Designing a minibinder against a (2Fe-2S)-binding protein

The target was a (2Fe-2S)-binding protein from Actinomycetes, or possibly one domain of it.

Target sequence: MPTVTFVSIDGSRHTADARVGESVMAAAVRNGVPGIIGECGGNASCATCHVYVGEDFMPLVGPPGDLEDDMLDLAVSDRRPTSRLSCQISVTDALNGLAVETPKEQP

Starting minibinder sequence: SYRERRIRELEREIERLKGIRKEVVRIVWYLRPRAHSSSLAARLHRFYMSLYHEIFDIMKTKLFEVRRLEQ

A model of the two together, with the target as the first chain:
Amino acid sequence: MPTVTFVSIDGSRHTADARVGESVMAAAVRNGVPGIIGECGGNASCATCHVYVGEDFMPLVGPPGDLEDDMLDLAVSDRRPTSRLSCQISVTDALNGLAVETPKEQP
Amino acid sequence: SYRERRIRELEREIERLKGIRKEVVRIVWYLRPRAHSSSLAARLHRFYMSLYHEIFDIMKTKLFEVRRLEQ
Repeated sequence: MPTVTFVSIDGSRHTADARVGESVMAAAVRNGVPGIIGECGGNASCATCHVYVGEDFMPLVGPPGDLEDDMLDLAVSDRRPTSRLSCQISVTDALNGLAVETPKEQP
Repeated sequence: SYRERRIRELEREIERLKGIRKEVVRIVWYLRPRAHSSSLAARLHRFYMSLYHEIFDIMKTKLFEVRRLEQ
């Protein structure tokens, strides 16, 4: 079972077991991870699931598609080159050990 | 051109909405810890989250129009 680690703004870490095929956001919500709310249901419609992907995993996760790219420009928190919407990252076995950082400026 | 001017207007409107949304988010943060112990705070928290989503939807609509004009 792949694991995903969520790093909060205060440096605290929450490692969650994820299911292959679910989104990173869904794993966070199911495991009660602080800072990822999923208020919009994970359809990229409010960008509340914004995360910064650990740089070692960026090649595996890849860049956002066009719609997500636009929604990231509307996110509350600052956009970085590693920004993704966690609802748009599907968990795979290859992503075991994925680390993401939650932005400090989220609703 | 008209198209370019309209794009700049929409982008300015989006930036203004981002500013308003920042204030809404600050109110949400104030209310969230209080929502666990006060029914008034819980109701207000839900209201301001709803307002956040409405502002975001407006910004989305304007951004999609920018993209349409860029085609």

All structures and outcomes described here came from computational prediction, and none from experiment.

The first design carried Y52V, in the binder's second helix, and was predicted to weaken binding greatly. Tyr52 had hydrogen-bonded to the backbone of target Cys46 and rested against Thr48, Val76 and Pro107. Valine made no lasting contact with the target, probably because its short, branched side chain could not span the gap. The starting design remained the parent, the best design so far and the basis for the next edit.

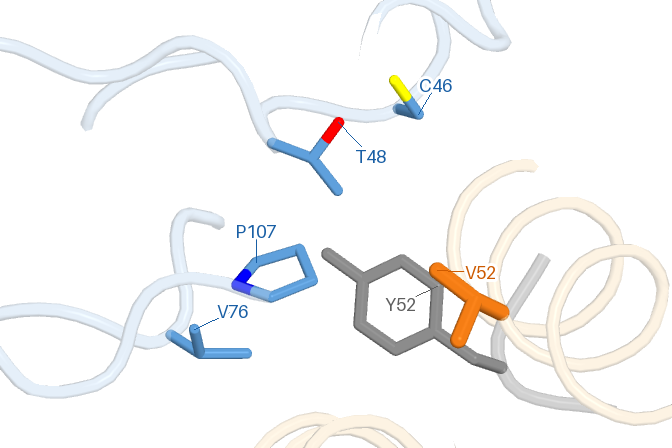
Y52V with target Cys46, Thr48, Val76 and Pro107; close-ups show the old side chain in gray, the new one in orange and target residues in blue. Each close-up shows one of several predicted models, with close polar atoms joined by dashes; the description keeps to bonds found in a majority of the models.

With Y52H, predicted binding was essentially unchanged, and the parent was kept. Of the tyrosine's partners, histidine retained only target Pro107. Elsewhere, binder Lys22 met target Val76, and binder Arg26 formed a salt bridge with target Glu105. The comparison with valine suggests that a ring reaching Pro107 matters more than the hydrogen bond to Cys46, although the new contacts may have offset a loss.

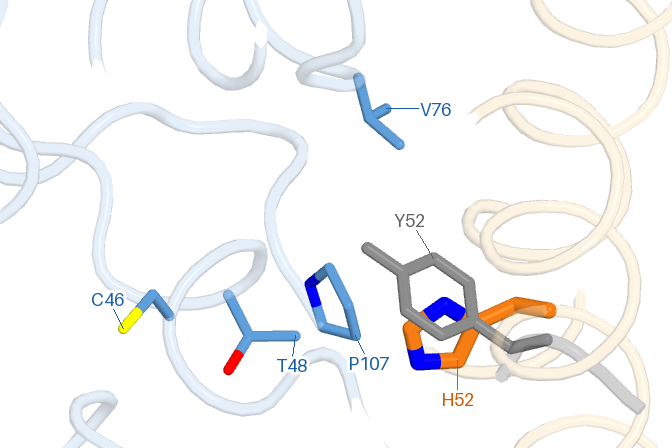
Y52H with target Cys46, Thr48, Val76 and Pro107.

F56L, one turn further along the helix, was predicted to be deleterious. Phe56 had lain against target Ser45, Cys46, Ala47, Met71 and Leu74, whereas leucine reached only Cys46 and Leu74. Binder Met49, Tyr52 and His53 also lost contacts. Leucine is hydrophobic too, but it apparently could not cover this patch as the broad aromatic ring did.

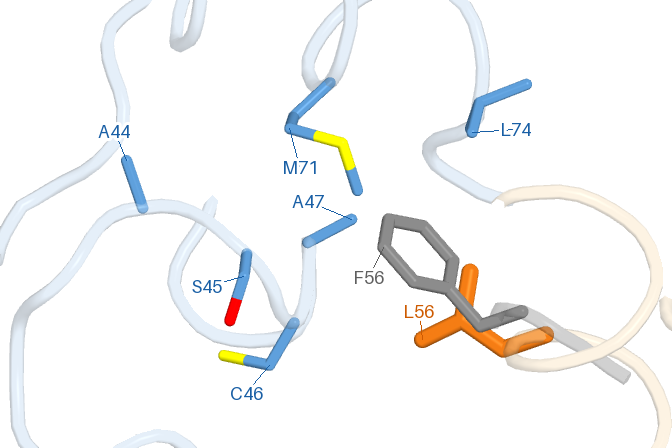
F56L with target Ser45, Cys46, Ala47, Met71 and Leu74.

In the first helix, V25M sharply reduced predicted binding. Val25 had sat against target Val76 and Pro107. Methionine instead met Ile37 and Ala47, and the binder shifted on the target, losing the hydrogen bonds from its Arg21 and Trp29. The likely reading is that the longer side chain did not fit the space that valine occupied.

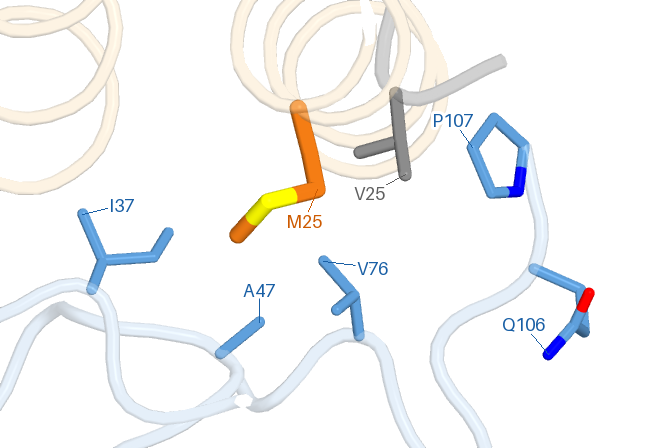
V25M with target Ile37, Ala47, Val76 and Pro107.

The next edit, K18I, was predicted to weaken binding. Lys18, earlier in the first helix, had donated a hydrogen bond to the backbone of target Asp73. Isoleucine has no side-chain donor and only grazed the stretch from Asp73 to Val76. A polar contact thus seems to have been given up with little hydrophobic burial in return.

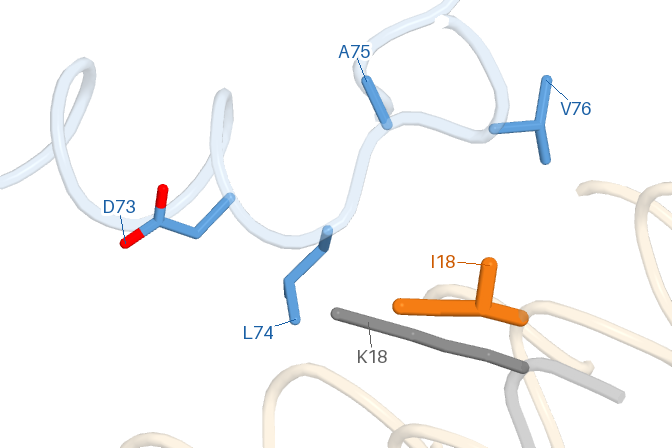
K18I with target Asp73, Leu74, Ala75 and Val76.

Predicted binding was reduced by F56M. In place of the phenylalanine's close fit, methionine made only glancing contact with target Ser45, Ala47, Met71 and Leu74, and binder Phe64 lost touch with Met71. As with leucine, a nonpolar chain appeared to be an incomplete substitute for a flat, rigid ring.

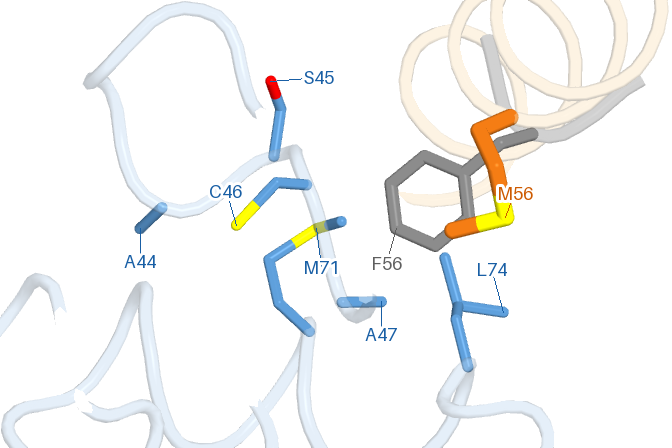
F56M with target Ser45, Cys46, Ala47, Met71 and Leu74.

H53S, in the second helix, was predicted to be deleterious. His53 had leaned against target Glu39 and Cys46. Serine exchanged that packing for a hydrogen bond to Glu39, while binder Tyr52 lost its bond to the Cys46 backbone. A small polar group probably could not make up for the surface that the larger side chain had covered.

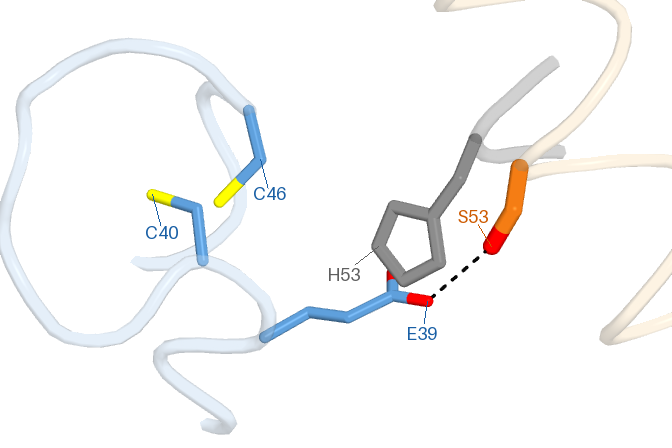
H53S with target Glu39, Cys40 and Cys46.

Near the end of the second helix, R67K was predicted to weaken binding. Both arginine and lysine formed a salt bridge with target Asp70, so the local contacts did not explain the result, although the distant bond from binder Tyr52 to target Cys46 disappeared. Arginine's guanidinium group can engage a carboxylate in more ways than lysine's amine, which may have mattered.

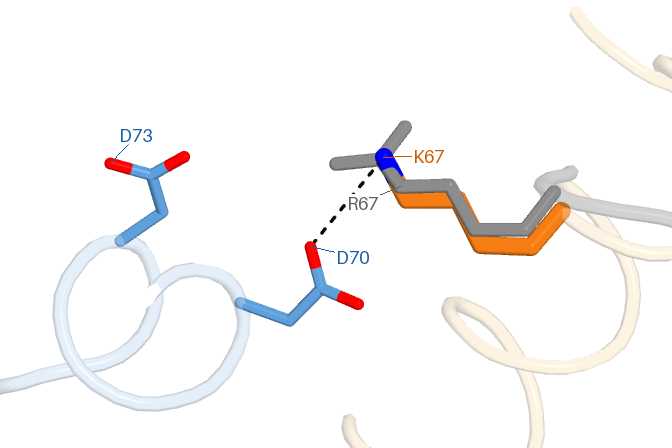
R67K with target Asp70 and Asp73.

The design with M49Y had reduced predicted binding. Met49, in the second helix, had touched target Glu39 and Pro107. Tyrosine kept both and added a hydrogen bond to Glu39, but binder Tyr52 lost contact with target Thr48. The bulkier ring may have disturbed its neighbour; in any case, an added hydrogen bond did not ensure a better prediction.

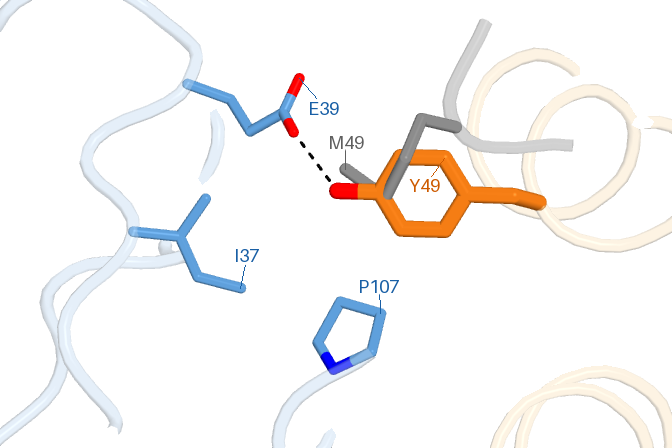
M49Y with target Ile37, Glu39 and Pro107.

W29M, in the first helix, was predicted to strengthen binding. Trp29 had lain along target Glu105 and Gln106 and hydrogen-bonded to the Gln106 backbone. Methionine merely brushed Gln106, but binder Val28 now reached target Pro107. Removing the large indole may have let the helix settle against the target's C-terminal tail, though the contacts alone did not establish this. This design became the parent.

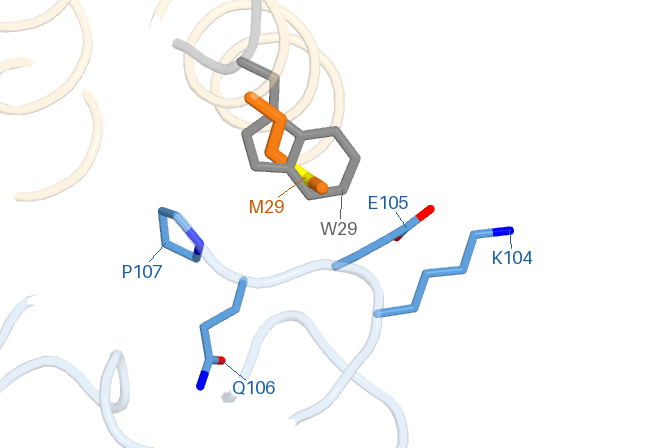
W29M with target Lys104, Glu105, Gln106 and Pro107.

On the new parent, K60N was predicted to be strongly deleterious. Lys60, in the second helix, had hydrogen-bonded to the backbone of target Ser45 while lying against Met71. Asparagine touched only Leu74, and binder Phe64 came away from target Leu67. Lysine offers a long nonpolar stem with a donor at its tip, and asparagine was probably too short to serve either purpose.

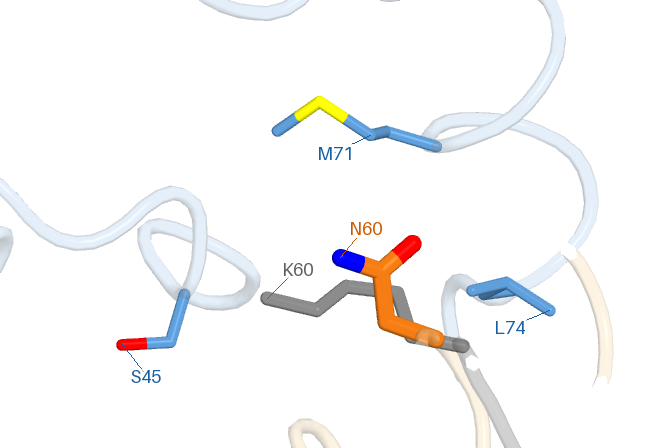
K60N with target Ser45, Met71 and Leu74.

H53M was predicted to be neutral and was not carried forward. In this parent, His53 touched only target Cys46. Methionine kept that contact and extended to Glu39 and Cys40, while binder Lys60 lost its bond to target Ser45. Set beside the serine result, this suggests that the position needed some bulk, but not the imidazole specifically.

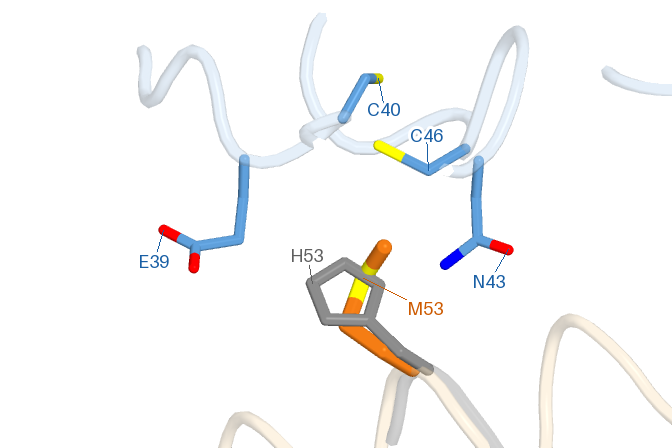
H53M with target Glu39, Cys40, Asn43 and Cys46.

Predicted binding fell steeply with M59V. Met59, in the second helix, had rested against target Leu74. The variant could not be placed on the target with confidence, so its contacts were unknown. Valine is shorter and favors helices less than methionine, and either property might have contributed.

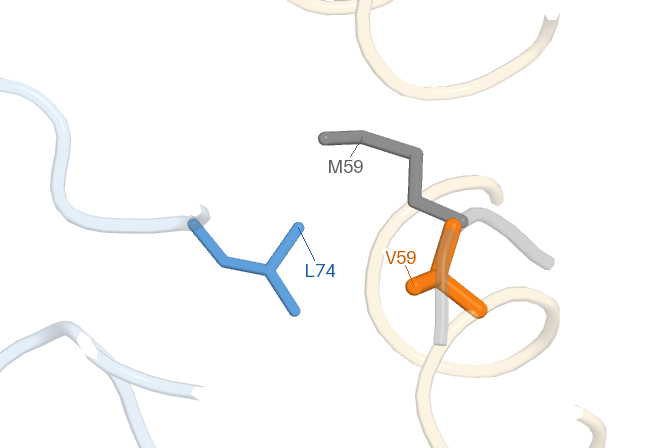
M59V with target Leu74.

R21L, in the first helix, improved predicted binding. Arg21 had hydrogen-bonded to the backbone of target Leu74 and touched Val76; leucine kept only the Val76 contact. Around it, binder Lys18 gained a bond to the target's Ala75 backbone, binder Lys22 met Val76, and binder Val25 reached target Gln106, although a few contacts from the second helix were lost. A compact nonpolar side chain plausibly suited Val76 better than a long charged one. The design, now carrying R21L/W29M, became the parent.

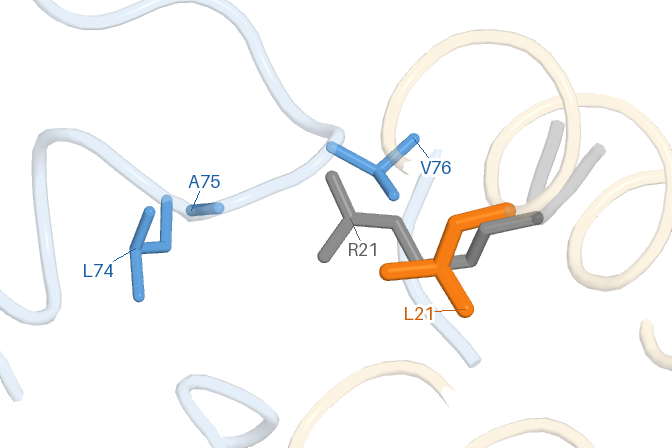
R21L with target Leu74, Ala75 and Val76.

M49N was predicted to weaken binding. Where methionine had contacted target Glu39 and Pro107, asparagine scarcely reached Glu39, and contacts along the target's tail were rearranged. With both a shorter polar residue and the bulkier tyrosine disfavored, this site seemed to prefer a flexible nonpolar chain of methionine's size.

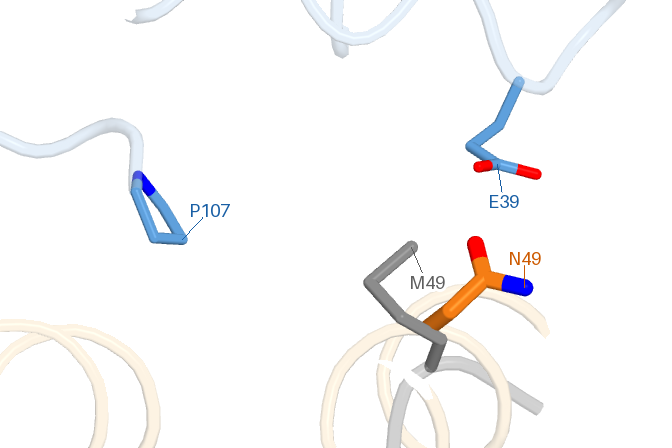
M49N with target Glu39 and Pro107.

For L21K, predicted binding was greatly reduced. Lysine kept the leucine's contact with target Val76 and restored the bond to the Leu74 backbone that arginine had made, while binder Lys18 lost its bond to target Ala75. Both positively charged residues therefore made the Leu74 bond, and both fared worse than leucine. The cost of partly burying a charge close to Lys18 may have outweighed that bond.

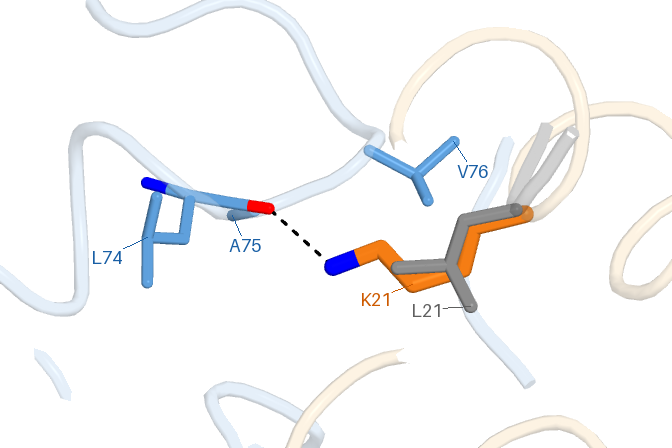
L21K with target Leu74, Ala75 and Val76.

M29R was predicted to weaken binding severely. In this parent, Met29 lay against target Glu105, so a salt bridge from arginine might have seemed likely. No reliable bound arrangement emerged, however, and no contacts were available to explain the loss. A nearby acidic residue was not enough to make a positive charge favorable.

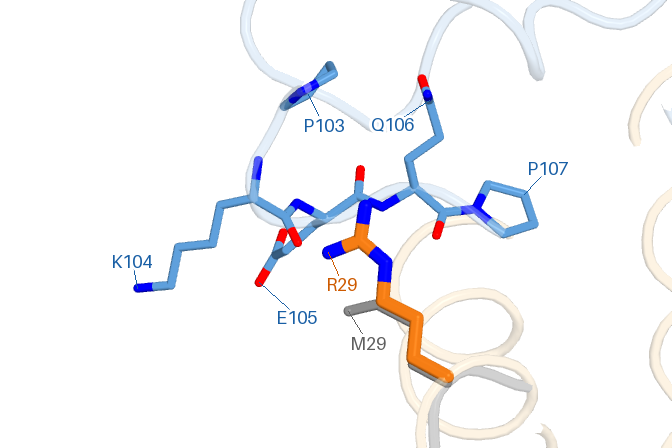
M29R laid onto the parent's pose, with target Lys104, Glu105, Gln106 and Pro107.

H53K left predicted binding about the same, and histidine was retained. Lysine gave up the contact with target Cys46 but lay along Glu39 and formed a salt bridge with it. Histidine, methionine and lysine thus fared similarly through different contacts, consistent with a need for size more than for one particular chemistry.

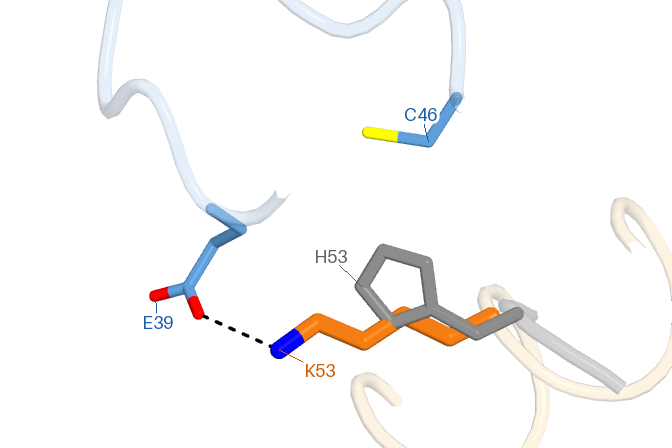
H53K with target Glu39 and Cys46.

F56S was predicted to be highly deleterious. It removed the ring that had covered target Ser45, Cys46, Ala47, Met71 and Leu74, and the resulting complex was too uncertain to interpret. Leucine and methionine had cost less, presumably because they preserved some of the nonpolar bulk that serine lacks.

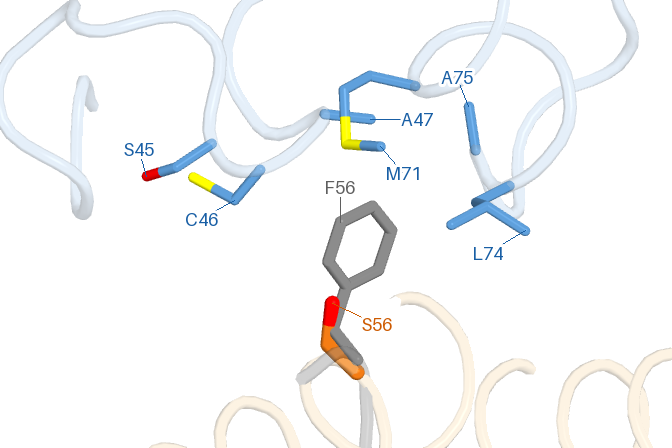
F56S with target Ser45, Cys46, Ala47, Met71 and Leu74.

The best design overall was R21L/W29M. Its interface was modelled with confidence, and its predicted binding was greatly improved over the start.

Final sequence: SYRERRIRELEREIERLKGILKEVVRIVMYLRPRAHSSSLAARLHRFYMSLYHEIFDIMKTKLFEVRRLEQ

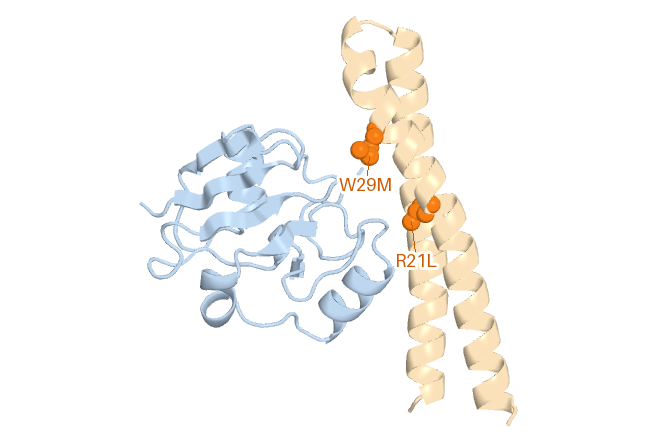
The whole final complex, with the target in pale blue, the binder in pale orange and the side chains that differ from the start as orange spheres.

For this target, the predictions favored a largely nonpolar interface anchored by the binder's second helix. They called for Phe56 over target Ser45, Cys46, Ala47, Met71 and Leu74, a tyrosine or histidine ring at binder position 52 reaching target Pro107, and methionines at 49 and 59. Position 53 accepted histidine, methionine or lysine. Long basic side chains were preferred where they reached polar partners: binder Lys60 at the target's Ser45 backbone, Arg67 at Asp70 and, from the first helix, Lys18 at the Asp73 and Ala75 backbone. Binder Leu63 and Phe64 also contacted the target but were never varied.

Along the first helix, the predictions favored modest nonpolar side chains facing target Val76 and the C-terminal tail: Leu21, Val25 and Met29. They disfavored positive charge at binder positions 21 and 29, a longer chain at 25, loss of the ring at 52 or 56, and small replacements at 49, 53, 59 or 60. Across these designs, a side chain that fitted its space generally seemed worth more than an extra hydrogen bond.